Mutations in a minibinder designed against a BlaI/MecI/CopY family transcriptional regulator

The target is a BlaI/MecI/CopY family transcriptional regulator from a Dehalococcoidia bacterium.

Target sequence: MVARTKNPLQPLGELESAILDALWDAGDLATPEVHERVGVPRGLSYTTTLTVLQRLAAKGLAARRGGGRSHIYSAAMTREEYAGKRAGSLAAALVELGTSGVSAFIAEAGRLDPDMVKQLRAQLRSRR

Starting binder sequence: SEELFAKALARAIGERLDEKSREKFMRHLREYADMAKTARQAILFIVLALLRAHEEKEEEEKQ

Predicted structure:
């Protein structure tokens, strides 16, 4: 019995994201169709496209079906479900930080991007 | 997509708060609802609403 390991919370690479988008847009795609939509425009080999599809399946983000030599892939969850999983990780971290932690997070964001925080303060000030 | 993530984030935060904190969070979030023009700004306002809910709870506990 093989233990399943799944980490949908790690950031996706650009190619992984593009393939997942193609699956969401089309529903089901065979490997050659994924390659035509995503790999070929990027100048990638067919084998590279297949490797990334298999990686998405190993991560639980794509589902593979079909017998023989024709494999059909679909997204394992909807865009909404995937967004929810990503958002859940961040939400848990933010809630756990409490007042001081969230305040420090906003302060550090202001240090890295002062214009963003300045714009926020201006918007809040205009509401009086 | 970024808009989808922002909505999911607000929902996920609300689900993790106790009832009183969630009410405060949602009130602040509604107050900010029409201020964000980009998904990035919306995410920032969601985090700010959480901060304000925490601060308000702490003020009530001092009373």
């Amino acid at each position: 019995m093989v233990a399943r390991t799944k980490n949908p919370l790690q950031p996706l690479g650009e190619l992984e994201s593009a393939i997942l988008d193609a699956l969401w847009d089309a529903g089901d795609l065979a490997t050659p169709e994924v390659h035509e939509r995503v790999g070929v425009p990027r100048g990638l080999s067919y084998t590279t496209t297949l490797t990334v599809l298999q990686r998405l399946a190993a991560k639980g983000l794509a589902a593979r079906r079909g017998g023989g030599r024709s494999h059909i892939y679909s997204a394992a969850m909807t865009r909404e479900e995937y967004a929810g999983k990503r958002a859940g990780s961040l939400a848990a971290a933010l809630v756990e930080l409490g007042t001081s932690g969230v305040s420090a997070f906003i302060a550090e964001a202001g240090r890295l991007d002062p214009d963003m925080v300045k714009q926020l303060r201006a918007q809040l000030r205009s509401r009086r | 997509s970024e808009e989808l993530f922002a909505k999911a984030l607000a929902r996920a935060i609300g689900e993790r708060l106790d009832e009183k904190s969630r009410e405060k969070f949602m009130r602040h979030l509604r107050e900010y609802a029409d201020m964000a023009k980009t998904a990035r700004q919306a995410i920032l306002f969601i985090v700010l609403a959480l901060l304000r809910a925490h601060e308000e709870k702490e003020e009530e506990e001092k009373q």

All structures and binding outcomes here are computed predictions, with no affinity measurements behind them.

The binder mutant Phe45→Trp is predicted to bind worse than the starting design. Phe45, in the binder's third helix, rests against target Leu120 and Leu124, whereas with tryptophan the complex cannot be modelled reliably. The larger indole ring may not fit beside these leucines. The starting design remains the running best.

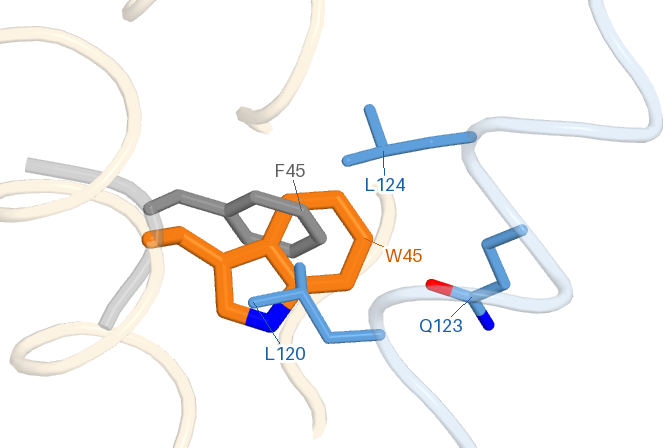
Phe45→Trp is shown near target Leu120, Gln123 and Leu124, with the old side chain in gray, the new one in orange and target residues in blue. Each close-up shows one of several predicted models, with close polar atoms joined by dashes; the discussion ignores those that don't recur across predictions.

Leu50→Glu is computed to be strongly unfavorable and is discarded. Leu50, also in the third helix, meets target Leu94 and Val95, and the mutant has no dependable bound arrangement. A carboxylate here would probably have to shed water against a hydrophobic surface that offers no compensating charge.

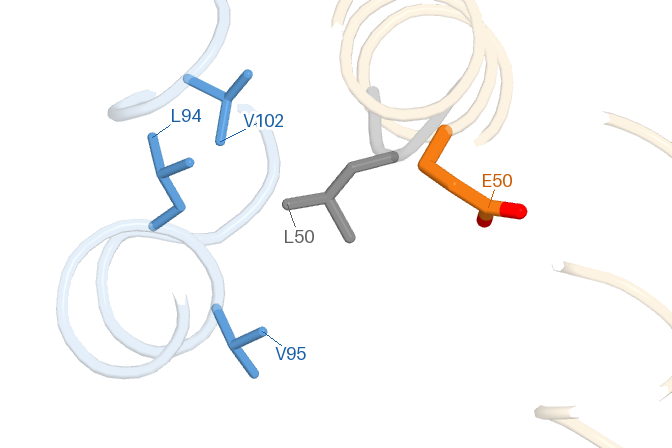
Leu50→Glu is shown with target Leu94, Val95 and Val102, the mutant being overlaid on the earlier design's pose.

Glu58→His leaves predicted binding about the same and is not kept. Near the end of the third helix, Glu58 touches target Thr99 and forms a hydrogen bond with it, while histidine makes no persistent contact. That bond appears to be worth little, perhaps because water can replace it.

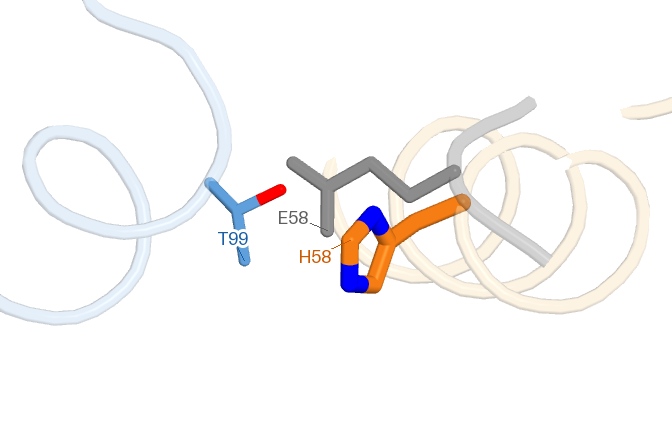
Glu58→His is shown with target Thr99.

Arg16→Ala is roughly neutral by the score. Arg16, in the first helix, lies along target Gly88, Ala91 and Ala92 and donates a hydrogen bond to the Gly88 backbone. Alanine touches target Val95 instead, and binder Gln41 gains a hydrogen bond to target Gln119. The arginine's contacts seem dispensable or offset by these gains, and the running best is unchanged.

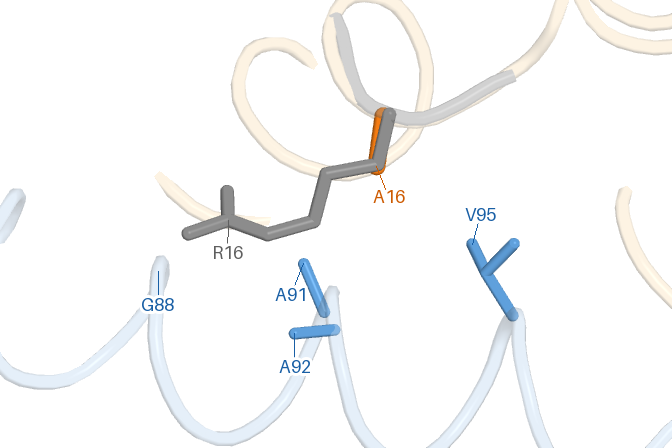
Arg16→Ala is shown with target Gly88, Ala91, Ala92 and Val95.

With Phe5→Ser, predicted binding hardly changes. The phenyl ring, early in the first helix, covers target Arg86, Ala87 and Leu90. Serine keeps no lasting hold on them, and binder Leu4 also loses contact with target Arg79. This end of the helix apparently contributes less than its contacts suggest. The mutation is not adopted.

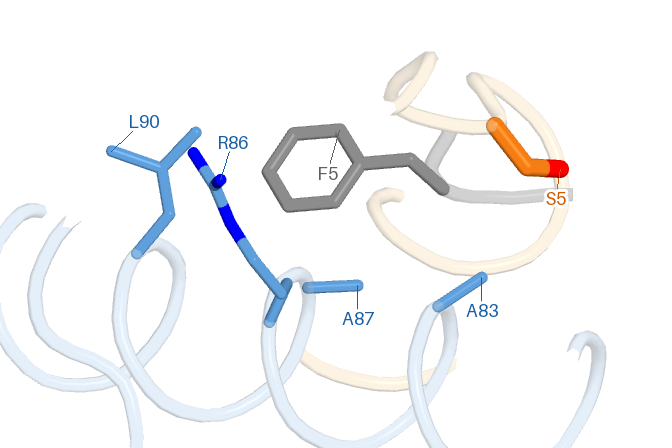
Phe5→Ser is shown with target Ala83, Arg86, Ala87 and Leu90.

Phe5→Trp is predicted to diminish binding, so Phe5 stays. In place of the ring's contacts with target Arg86, Ala87 and Leu90, there is only an uncertain placement of the binder. Since serine is tolerated, the likely problem is excess bulk against the target helix: a position can add little and still have a size limit.

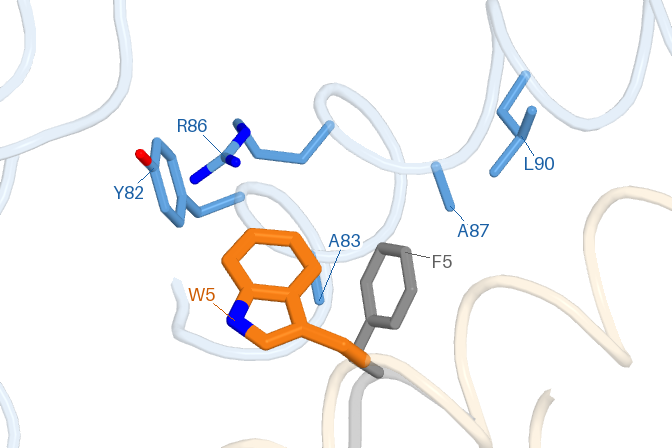
Phe5→Trp is shown with target Tyr82, Ala83, Arg86, Ala87 and Leu90.

Arg40→Val is computed to make little difference and is set aside. Near the start of the third helix, arginine and valine alike only graze target Met116. In this design, the side chain seems too lightly engaged for its charge or length to matter.

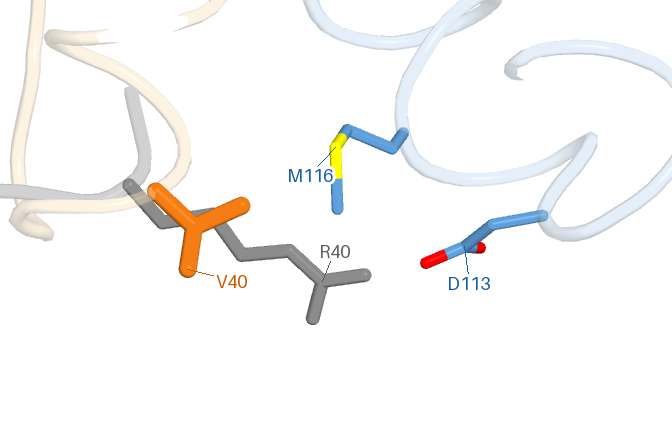
Arg40→Val is shown with target Asp113 and Met116.

The Glu55→Phe mutant is about level with the running best by the score and does not replace it. Both side chains, late in the third helix, merely brush target Thr99, so the ring finds little surface to bury. Elsewhere, binder Gln41 gains a hydrogen bond to target Gln119, and binder Leu44 loses contact with target Leu120.

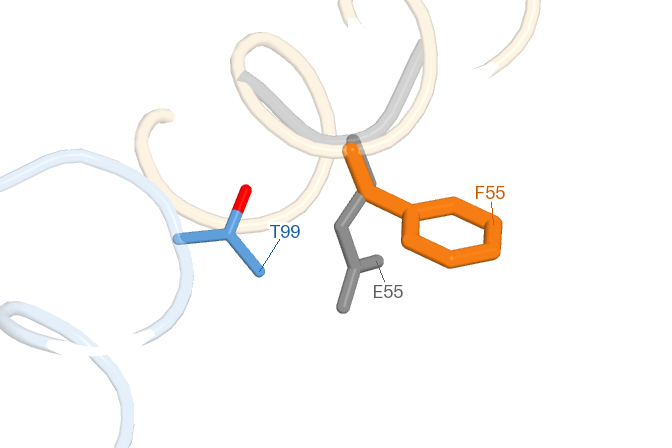
Glu55→Phe is shown with target Thr99.

Leu4→Ile has no clear effect on predicted binding and is not retained. At the start of the first helix, leucine leans on target Arg79, whereas isoleucine leans on Glu80. The hydrogen bond from binder Gln41 to target Gln119 appears again. Exchanging similar hydrophobic side chains beside charged target residues seems only to trade one modest contact for another.

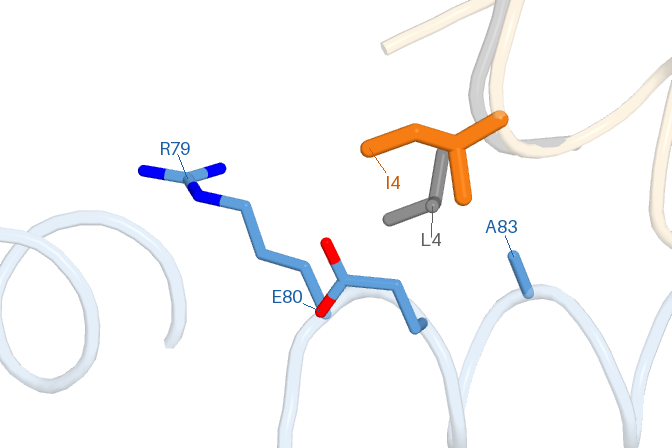
Leu4→Ile is shown with target Arg79, Glu80 and Ala83.

With Leu17→Asn, the modelled interface deteriorates sharply, and the mutant is dropped. Leu17 lies in the loop after the first helix and contacts target Val95, while the asparagine mutant yields no trustworthy model of the complex. A polar amide is a poor partner for valine, and the leucine may also help hold the binder's loop in shape.

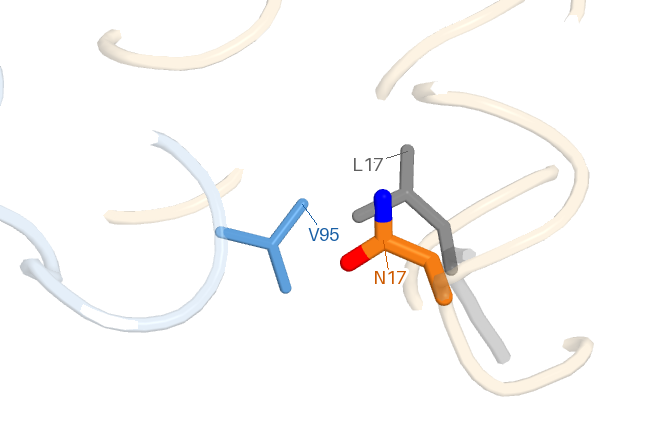
Leu17→Asn is shown with target Val95.

Phe45→Leu is predicted to bind better and becomes the running best. Leucine keeps the contact with target Leu120 but gives up the one with Leu124. Its neighbors gain contacts: binder Gln41 with target Met116, binder Leu44 with target Ile106, and binder Val47 with target Leu94. Together with the tryptophan result, this suggests that a smaller side chain at position 45 lets the third helix settle more snugly against the target.

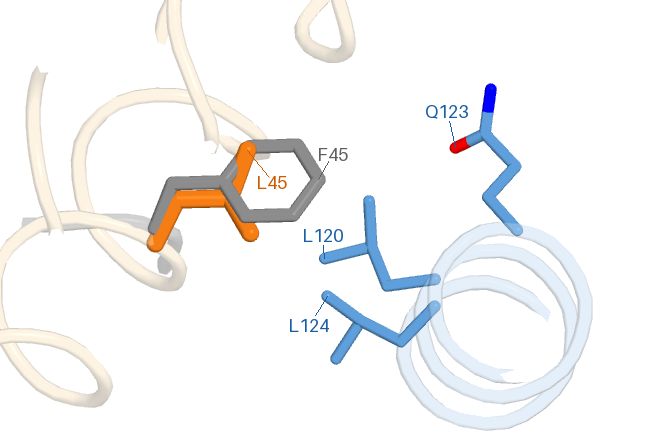
Phe45→Leu is shown with target Leu120, Gln123 and Leu124.

Leu51→Met, made on the Leu45 background, is inferior by the score. Leu51, in the third helix, sits among target Thr99, Val102, Ser103 and Ile106, and methionine keeps these contacts except for Thr99, which binder Glu55 now touches. Binder Leu44 and Val47 lose their contacts with target Ile106 and Leu94, respectively, and a salt bridge between binder Arg40 and target Asp113 disappears. The longer, unbranched side chain may disturb how the whole helix is seated, and Leu51 is retained.

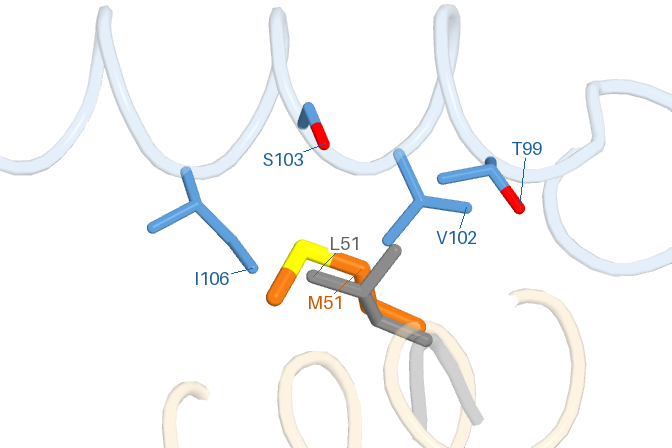
Leu51→Met is shown with target Thr99, Val102, Ser103 and Ile106.

Arg40→Tyr is computed to be unfavorable and is not carried forward. In the running best, Arg40 forms the salt bridge with target Asp113, whereas tyrosine lies against target Met116 and has no positive charge to offer. The earlier, neutral valine mutation was made in a design lacking this bridge. The arginine therefore may matter only once it reaches Asp113, although the bulk of tyrosine could also contribute.

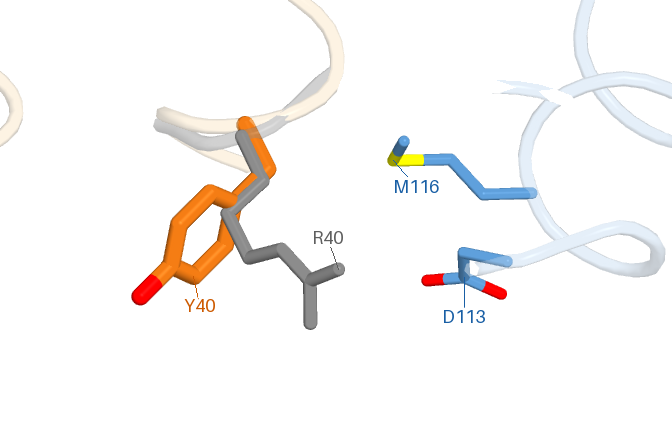
Arg40→Tyr is shown with target Asp113 and Met116.

Leu44→Phe is predicted to boost binding and joins Leu45 in the running best. In the third helix, Leu44 contacts target Ile106, Val117 and Leu120. Phenylalanine keeps these and extends to Ala109 and Met116, probably filling this hydrophobic hollow more completely. Binder Met35 also reaches target Leu120, while binder Leu51 loses contact with target Thr99 and Ile106. An aromatic ring thus seems to suit position 44 better than the adjacent position 45.

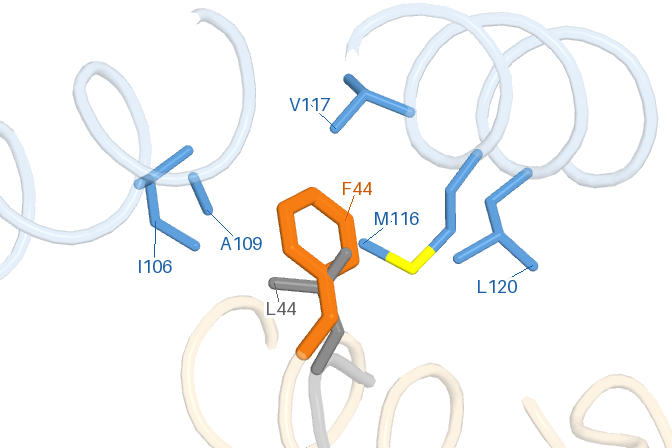
Leu44→Phe is shown with target Ile106, Ala109, Met116, Val117 and Leu120.

Glu31→Lys is computed to be about neutral and is left out. This residue of the second helix forms a hydrogen bond to target Arg127 through its backbone, which plausibly explains why the bond survives a reversal of side-chain charge. Binder Leu51 regains target Thr99, while binder Met35 and Leu50 lose contact with target Leu120 and Val102, respectively, with no evident net effect.

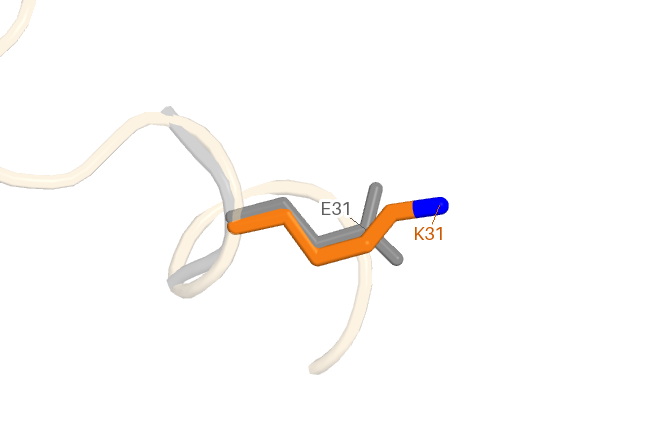
Glu31→Lys is shown with no target residue near enough to be drawn.

With His54→Leu, the modelled interface improves, and the mutant becomes the running best. Both side chains, late in the third helix, lie against target Gly98 and Thr99, and binder Met35 loses its contact with target Leu120. The contacts alone do not explain the gain. Leucine may suit the nonpolar parts of this surface better than a polar imidazole, and it also favors helical structure more strongly.

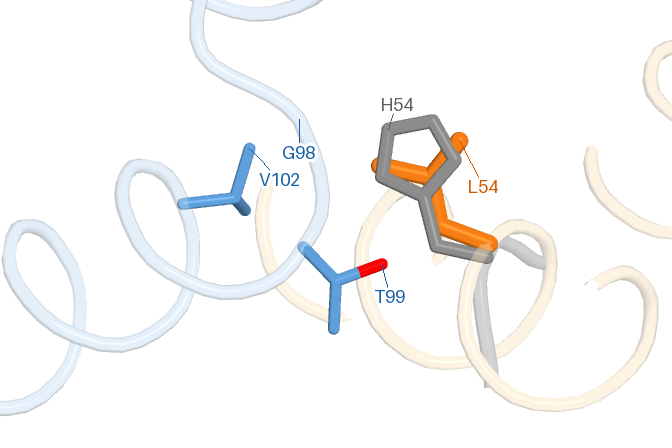
His54→Leu is shown with target Gly98, Thr99 and Val102.

The best design overall carries Leu44→Phe + Phe45→Leu + His54→Leu. It is predicted to bind far better than the starting design, and its interface is modelled with confidence.

Final binder sequence: SEELFAKALARAIGERLDEKSREKFMRHLREYADMAKTARQAIFLIVLALLRALEEKEEEEKQ

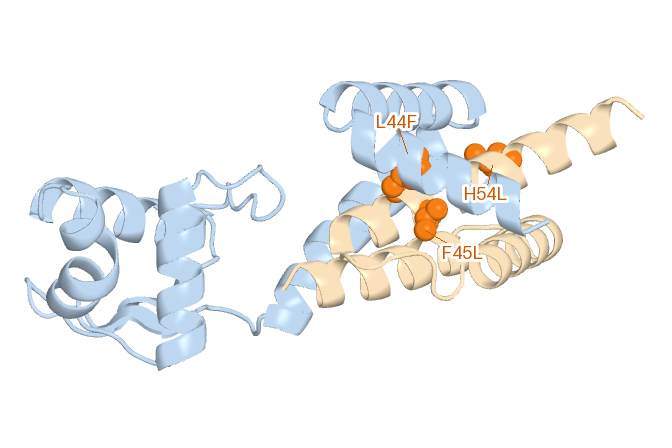
The whole final complex is shown with the target in pale blue, the binder in pale orange and the side chains that differ from the start as orange spheres.

For this target, the predictions favor a binder whose third helix presents a closely fitted hydrophobic face. They favor phenylalanine at position 44, in the hollow lined by target Ile106, Ala109, Met116, Val117 and Leu120, with the smaller leucine at position 45 beside target Leu120. Leucine is also the preferred residue among those tried at binder position 50 against target Leu94 and Val102, at position 51 against Thr99, Val102 and Ser103, at position 54 against Gly98 and Thr99, and at loop position 17 against Val95. Arginine is favored at position 40 when it can pair with target Asp113. Binder Leu9, Ile13, Tyr32, Met35 and Val47 add nonpolar contacts in the final model, though none is tested by mutation.

The predictions weigh most heavily against polar or charged replacements for binder Leu17 and Leu50. They also disfavor tryptophan at positions 5 and 45, methionine at 51 and tyrosine at 40. Binder positions 4, 16, 31, 55 and 58 accept the substitutions tried, as position 5 accepts serine, with no clear predicted gain or loss.